Fitting a minibinder to a bacterial serine/threonine protein kinase

The site on this target, a bacterial protein annotated as a serine/threonine protein kinase, mixes greasy side chains with charged ones across helices, loops and a short strand. A binder has to cover the greasy parts while finding partners for any polar groups it takes out of water.

The target, possibly one domain of a larger protein: MQLHEHFKRSEFQCKCGCGFDTVDAELLYVLIKLRAEFNAVVHIYSGSRCRIHNGNIDGSEKSLHLIGRAADVAVEGVHPDIIADYFEDHYPQMYGIGRYVGRTHIDTRKNQARWDYRVKQ

The starting minibinder, 63 residues long: HKYYSSINTYDFKKGRFVKPSRKVLKRNLKHIKEDLEGVKKTGDKEIIELFEEAVEFFEEELQ

Folding the sequences together gives this model.
């Protein structure tokens, strides 16, 4: 589902320029609720990734970015840890939630997954 | 399957939701199908199922 005011399909397009831009409706709904909760601009740093781009940035071959079920986001004026806490609070038994410097990963996998990359490897 | 297709886009010039062209739908399906075979080799049944559901969704949209 597309939100007319807050989320455009082009914001989710693969950064390599190939045009891959699928957005799963469950992910979109999660992001709509996020936007409503904080009433602030949601920045999509990464949405869809084609296989080549995903490989170039060392993404998992099982990444849900490959099917439009994942996004790396930030909310204007809100610390990324607050966003991750929000997702964990609302989705305690499901979804992948990853903590990064400057952004939060959310994906709509059925089983819970949590990770933390705020410290550089 | 989703009640509202996430493949739809609001077209501000037309003032309505529109489905992407068949060319766009085929491109997106091609990407996902190419990935599915590699994902199957991982043995991760949950993730495999999600990729298979995505393929089925696009195939139905293209019928």
């Amino acid at each position: 589902m597309q939100l007319h005011e807050h989320f455009k399909r082009s914001e989710f397009q693969c950064k390599c320029g190939c045009g891959f831009d699928t957005v799963d409706a469950e992910l979109l709904y999660v992001l709509i609720k996020l936007r409503a909760e904080f009433n602030a601009v949601v920045h999509i740093y990464s949405g869809s990734r084609c296989r080549i781009h995903n490989g170039n940035i060392d993404g998992s071959e099982k990444s849900l970015h490959l099917i439009g079920r994942a996004a790396d986001v930030a909310v204007e004026g809100v610390h990324p840890d607050i966003i991750a806490d929000y997702f964990e609070d609302h989705y305690p038994q499901m979804y992948g939630i990853g903590r990064y410097v400057g952004r939060t990963h959310i994906d709509t996998r059925k089983n819970q997954a949590r990770w933390d990359y705020r410290v550089k490897q | 399957h989703k009640y509202y297709s996430s493949i739809n886009t609001y077209d501000f010039k037309k003032g309505r939701f529109v489905k992407p062209s068949r060319k766009v739908l085929k491109r997106n399906l091609k990407h996902i199908k190419e990935d599915l075979e590699g994902v199957k080799k991982t043995g991760d049944k949950e993730i495999i199922e999600l990729f298979e559901e995505a393929v089925e969704f696009f195939e139905e949209e293209l019928q």

Nothing here is measured: structures and outcomes alike are computed predictions. Each mutant is made from the best design so far, called the reference, and compared with it. All changes are on the binder.

What F51->W does is boost predicted binding. In the binder's second helix, phenylalanine rests against target L66 and I67. Tryptophan keeps both and reaches target K62, so its larger ring probably fills the space better. Binder N28 also gains a hydrogen bond to the backbone of target D21, and binder H31 meets target C18. This mutant becomes the reference.

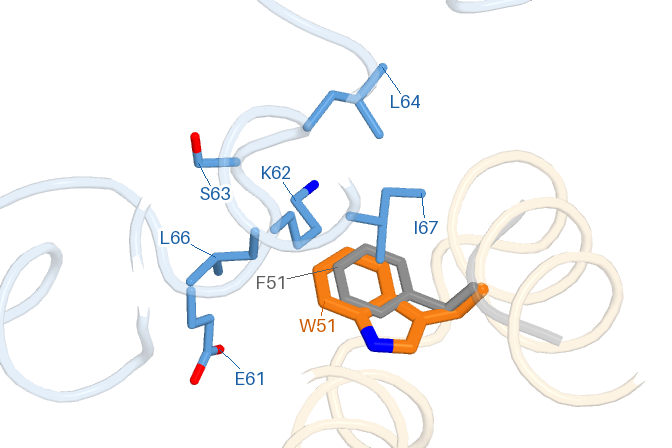
F51->W, with the old side chain in gray, the new one in orange and target residues, including K62, L66 and I67, in blue. Throughout, dashed lines are the polar contacts of just the one model drawn; the text follows the consensus of the predictions, so the two can differ.

S5->Q and T9->D on the binder: predicted binding is up on the reference. Position 5, in the strand, only grazes the target either way. Loop position 9 trades a hydrogen bond with target R9 for a salt bridge and adds contact with target M1. Charge pairing is a plausible cause, though neither change is tested alone. Both carry forward.

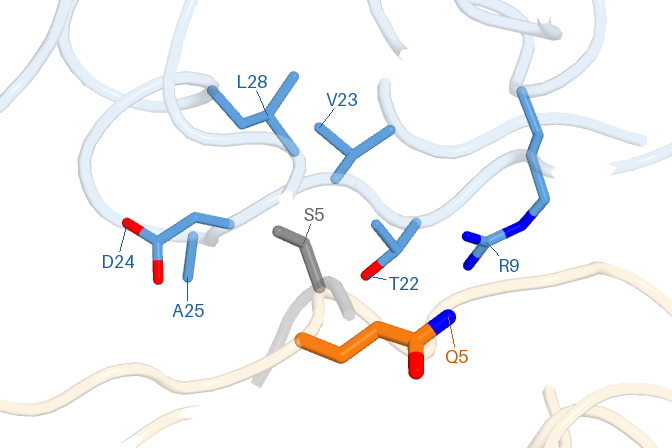
S5->Q near target R9, T22 and V23.

Y4->W with V39->Y, against the reference: far weaker in the prediction, with no reliable placement on the target. Binder Y4 had made backbone hydrogen bonds with target D24 and A25, while binder V39, in the first helix, only brushed target E61. Both changes add bulk, but either could be responsible.

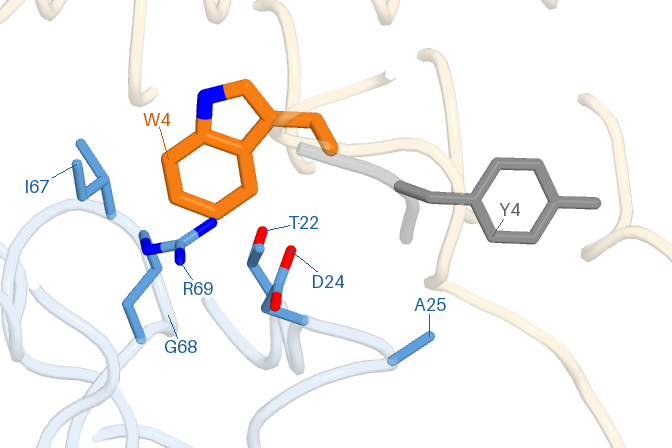
Y4->W near target D24, A25 and R69.

For this binder, S6->R with N28->F is predicted to hinder binding severely. Binder S6 had bonded through its backbone to target R9 and V23. Binder N28, in the first helix, had lain against target F20 and T22 and hydrogen-bonded to D21, which a phenyl ring cannot do in the same way. The mutant's docking is too uncertain to interpret.

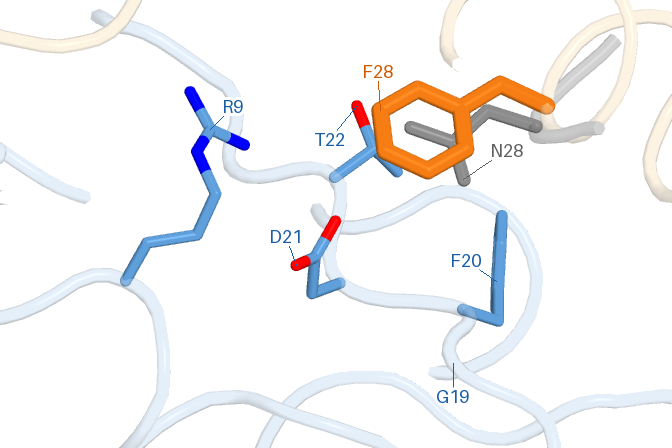
N28->F near target F20, D21 and T22.

What K2->I, Y4->F and E46->P do together is reduce predicted binding. Position 2 had little contact to lose, but position 4 slips from its backbone bonds with target D24 and A25. Proline, early in the second helix, gives up the glutamate's hydrogen bond to target N111. Either loss could matter.

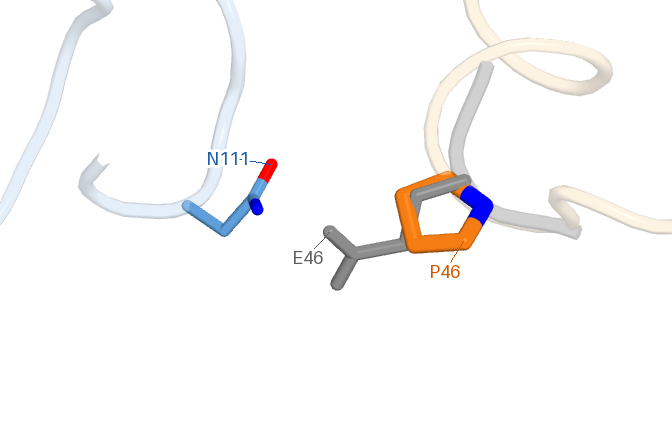
E46->P beside target N111.

Y4->F alone on the binder: predicted binding is down from the reference. The backbone bonds to target D24 and A25 survive, but packing against A25 goes, as does contact between binder H31 and target C50. The tyrosine hydroxyl seems useful, although it has no clear partner in the reference to explain why.

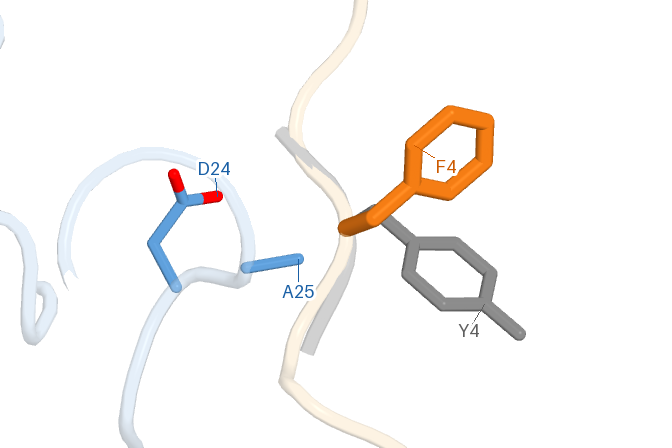
Y4->F beside target D24 and A25.

R27->Y with E46->L, against the reference: computed to be far weaker, with no dependable bound arrangement. Binder R27, in the first helix, had formed a salt bridge with target D21 and a hydrogen bond to the backbone of target G19. Tyrosine lacks that charge, and leucine cannot supply a side-chain hydrogen bond to target N111, so both helices may lose an anchor.

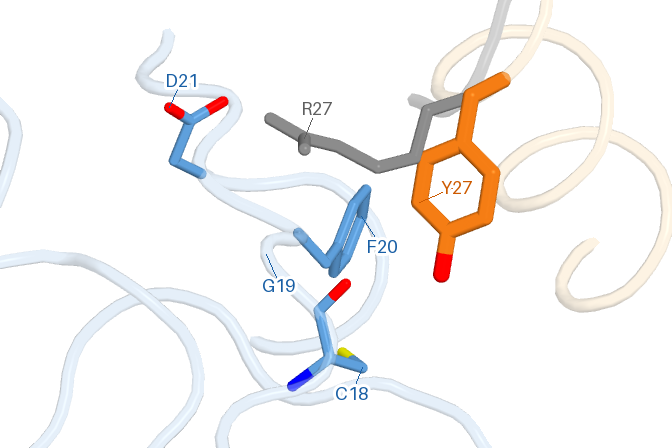
R27->Y near target G19 and D21, with the mutant laid onto the earlier design's pose.

For this binder, N28->I alone greatly hinders modelled binding, and no convincing complex forms. Isoleucine is close to asparagine in size but has no amide to offer the side chain and backbone of target D21. Losing those bonds probably hurts, and branching next to the helix backbone may add to the cost.

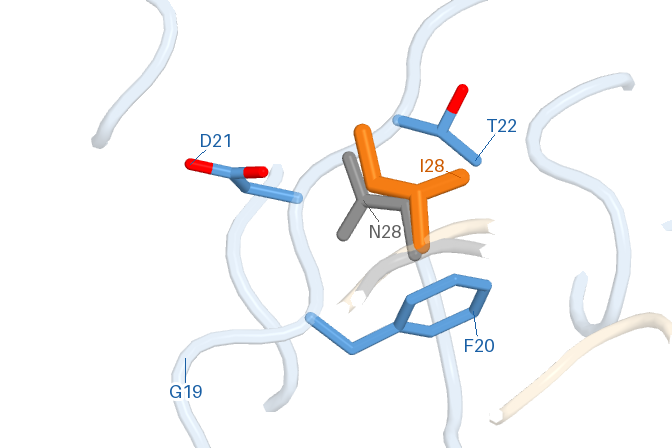
N28->I near target F20, D21 and T22.

What T42->W does is sharply reduce predicted binding. Threonine, at the end of the first helix, fits against target E61 and K62, whereas tryptophan only skims them. Nearby, binder D44 loses its packing and salt bridge with target K62. The big ring appears to disrupt a corner that suits a small residue.

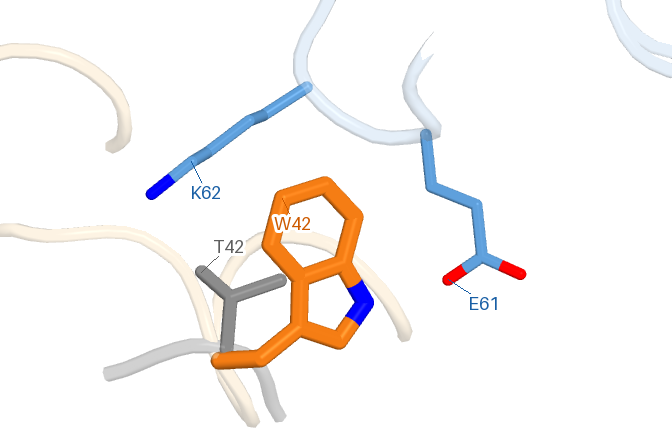
T42->W beside target E61 and K62.

E53->Y on the binder: expected binding is down from the reference. This second-helix glutamate pairs with target K110, and tyrosine finds no lasting contact in exchange. The missing salt bridge is the simplest explanation.

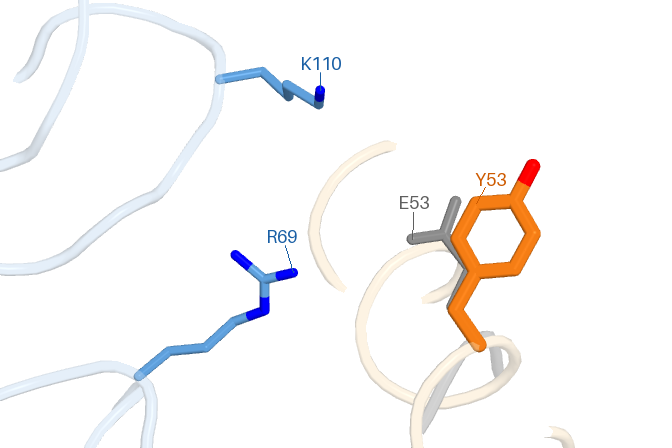
E53->Y near target R69 and K110.

H1->Q, S6->T and D9->G, against the reference: predicted to be much weaker. The binder's first residue lets go of target E26 and R69, position 6 loses its backbone bonds to target R9 and V23, and glycine removes the salt bridge to target R9. The whole segment seems to loosen, with no single change clearly to blame.

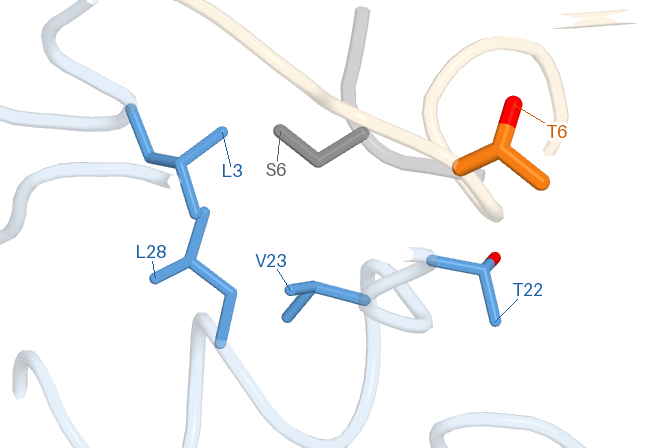
S6->T near target T22 and V23.

For this binder, combining D35->Q, E53->T and A54->L badly hinders predicted binding, leaving its position on the target unresolved. The first two changes remove the charges that paired with target R51 and K110. The third puts a larger side chain where alanine already touched target I67. Lost charge, crowding or both could be at work.

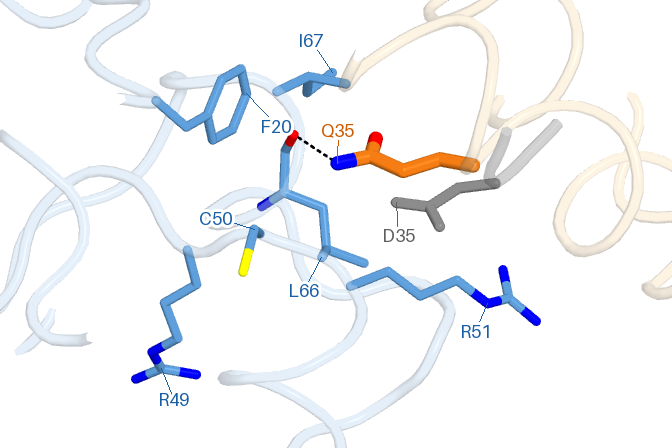
D35->Q near target F20, R51 and I67.

What Q5->Y, V24->S and D35->G do together is boost predicted binding. Where glutamine hardly reached the target, tyrosine lies against target A25 and L28, and its backbone bonds to target T22 and V23. The strand pairing shifts: binder Y3 takes over the backbone bond to target A25, and binder Y4 now hydrogen-bonds to target R69. In the first helix, position 24 loses only a faint contact, while glycine gives up the salt bridge to target R51. The strand's gains may outweigh that loss, but the effects are not separated. All three changes enter the reference.

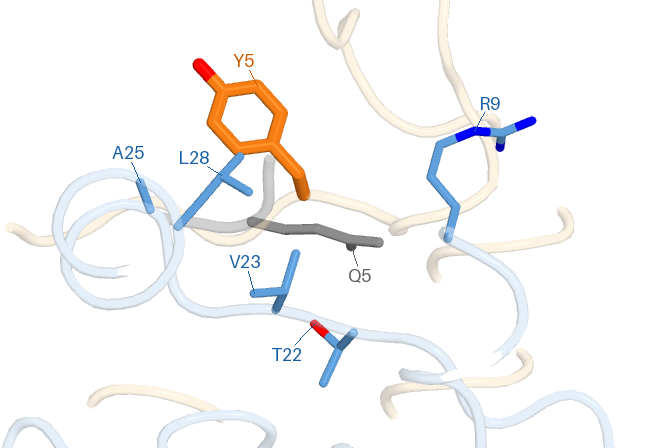
Q5->Y among target T22, V23, A25 and L28.

Y10->F on the binder: predicted binding is about level with the reference. This loop residue loses a hydrogen bond to target H4, but its ring still lies against target H4 and R9 and now meets target L3. The ring seems to matter more than the hydroxyl. The reference keeps its tyrosine.

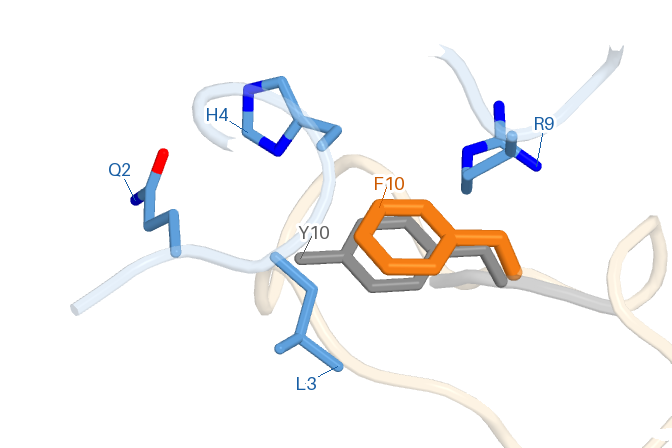
Y10->F beside target L3, H4 and R9.

I7->V with N28->E, against the reference: far weaker, as computed. Binder I7, in the loop after the strand, nestles among target F7, R9, F12, D21 and V23, whereas valine holds no stable contact. Glutamate at 28 gains a hydrogen bond to target T22 but brings a negative charge close to target D21. Backbone bonds from binder Y3 and Y5 also go. Lost packing and repulsion are both plausible causes.

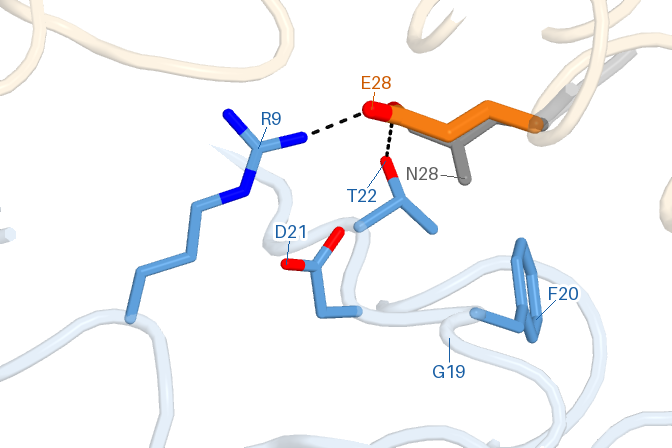
N28->E near target F20, D21 and T22.

For this binder, N28->L is expected to hinder binding. Leucine preserves the packing against target F20 and T22 but not the hydrogen bonds to target D21, and binder Y5 comes away from target A25 and L28. As with the other replacements here, the likely lesson is that bulk cannot stand in for the amide.

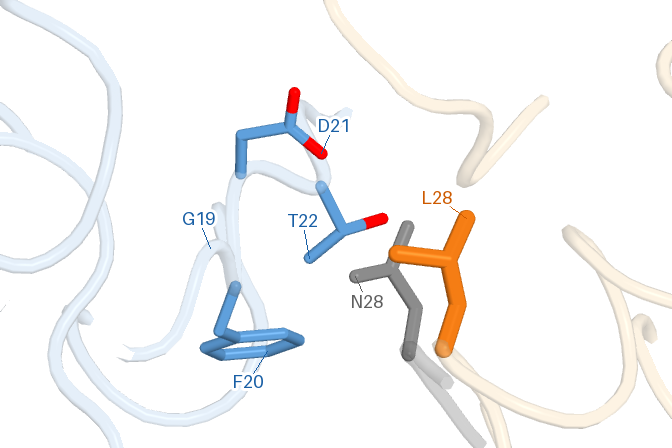
N28->L beside target F20, D21 and T22.

What F17->N and L50->F do is reduce modelled binding. Asparagine in the binder's loop abandons the ring's contacts with target R9 and L28. In the second helix, phenylalanine keeps target R109 and K110 but swaps L64 for R69, while binder Y4 loses its hold on that same arginine. Either change could account for the drop.

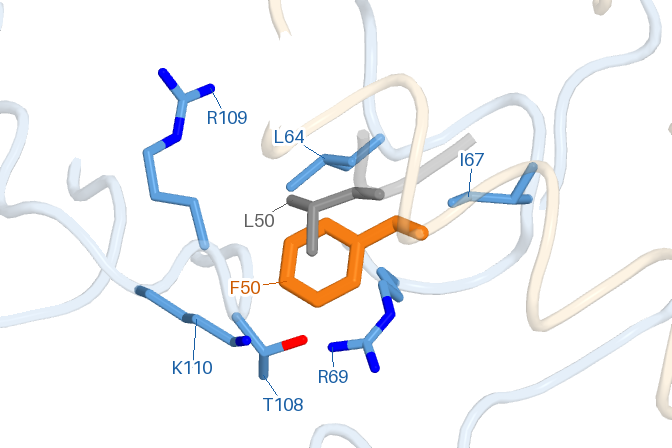
L50->F among target L64, R69, R109 and K110.

F17->L and F58->Y on the binder: predicted binding is down from the reference. Leucine, though hydrophobic, also fails to hold target R9 and L28. Tyrosine at 58, in the second helix, adds a hydrogen bond to target T22, but binder Y3 and Y4 lose bonds to target A25 and R69. A need for the ring at 17 would fit, although that position is never changed alone.

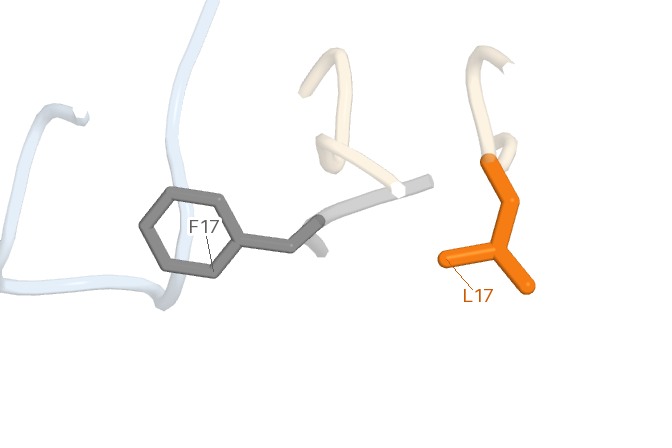
F17->L, with the old binder laid onto the new pose and no target residue close enough to draw.

The best design therefore carries F51->W, T9->D, S5->Y (by way of glutamine), V24->S and D35->G. It is predicted to bind far better than the start, with a confidently modelled interface.

Its sequence: HKYYYSINDYDFKKGRFVKPSRKSLKRNLKHIKEGLEGVKKTGDKEIIELWEEAVEFFEEELQ

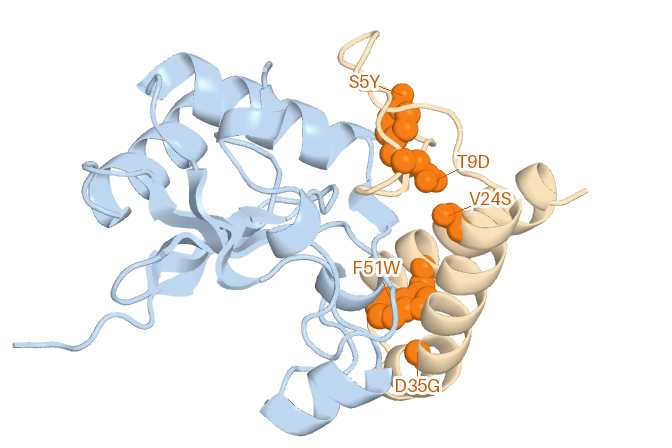
The final complex, with the target in pale blue, the binder in pale orange and side chains that differ from the start as orange spheres.

The predictions favor a binder whose backbone, from position 3 to 7, pairs with target D21 through A25. Around that pairing they favor tyrosine at binder position 4 and accept either tyrosine or phenylalanine at 10. Combined changes also point, less firmly, to tyrosine at 5, isoleucine at 7 and phenylalanine at 17.

In the binder's helices, the clearest preferences are asparagine at 28 to hydrogen-bond with target D21, a compact threonine at 42 beside target K62, and tryptophan at 51 across target K62, L66 and I67. Glutamate fares better than tyrosine at 53, although its salt bridge is not seen in the final complex. Binder R27 and E46 look worth keeping as polar partners for target D21 and N111, while the salt bridge to target R51 can be spared, at least alongside other changes. The predictions argue against hydrophobic residues at 28, probably against an acid there too, and against a bulky ring at 42 or changes that loosen the strand pairing.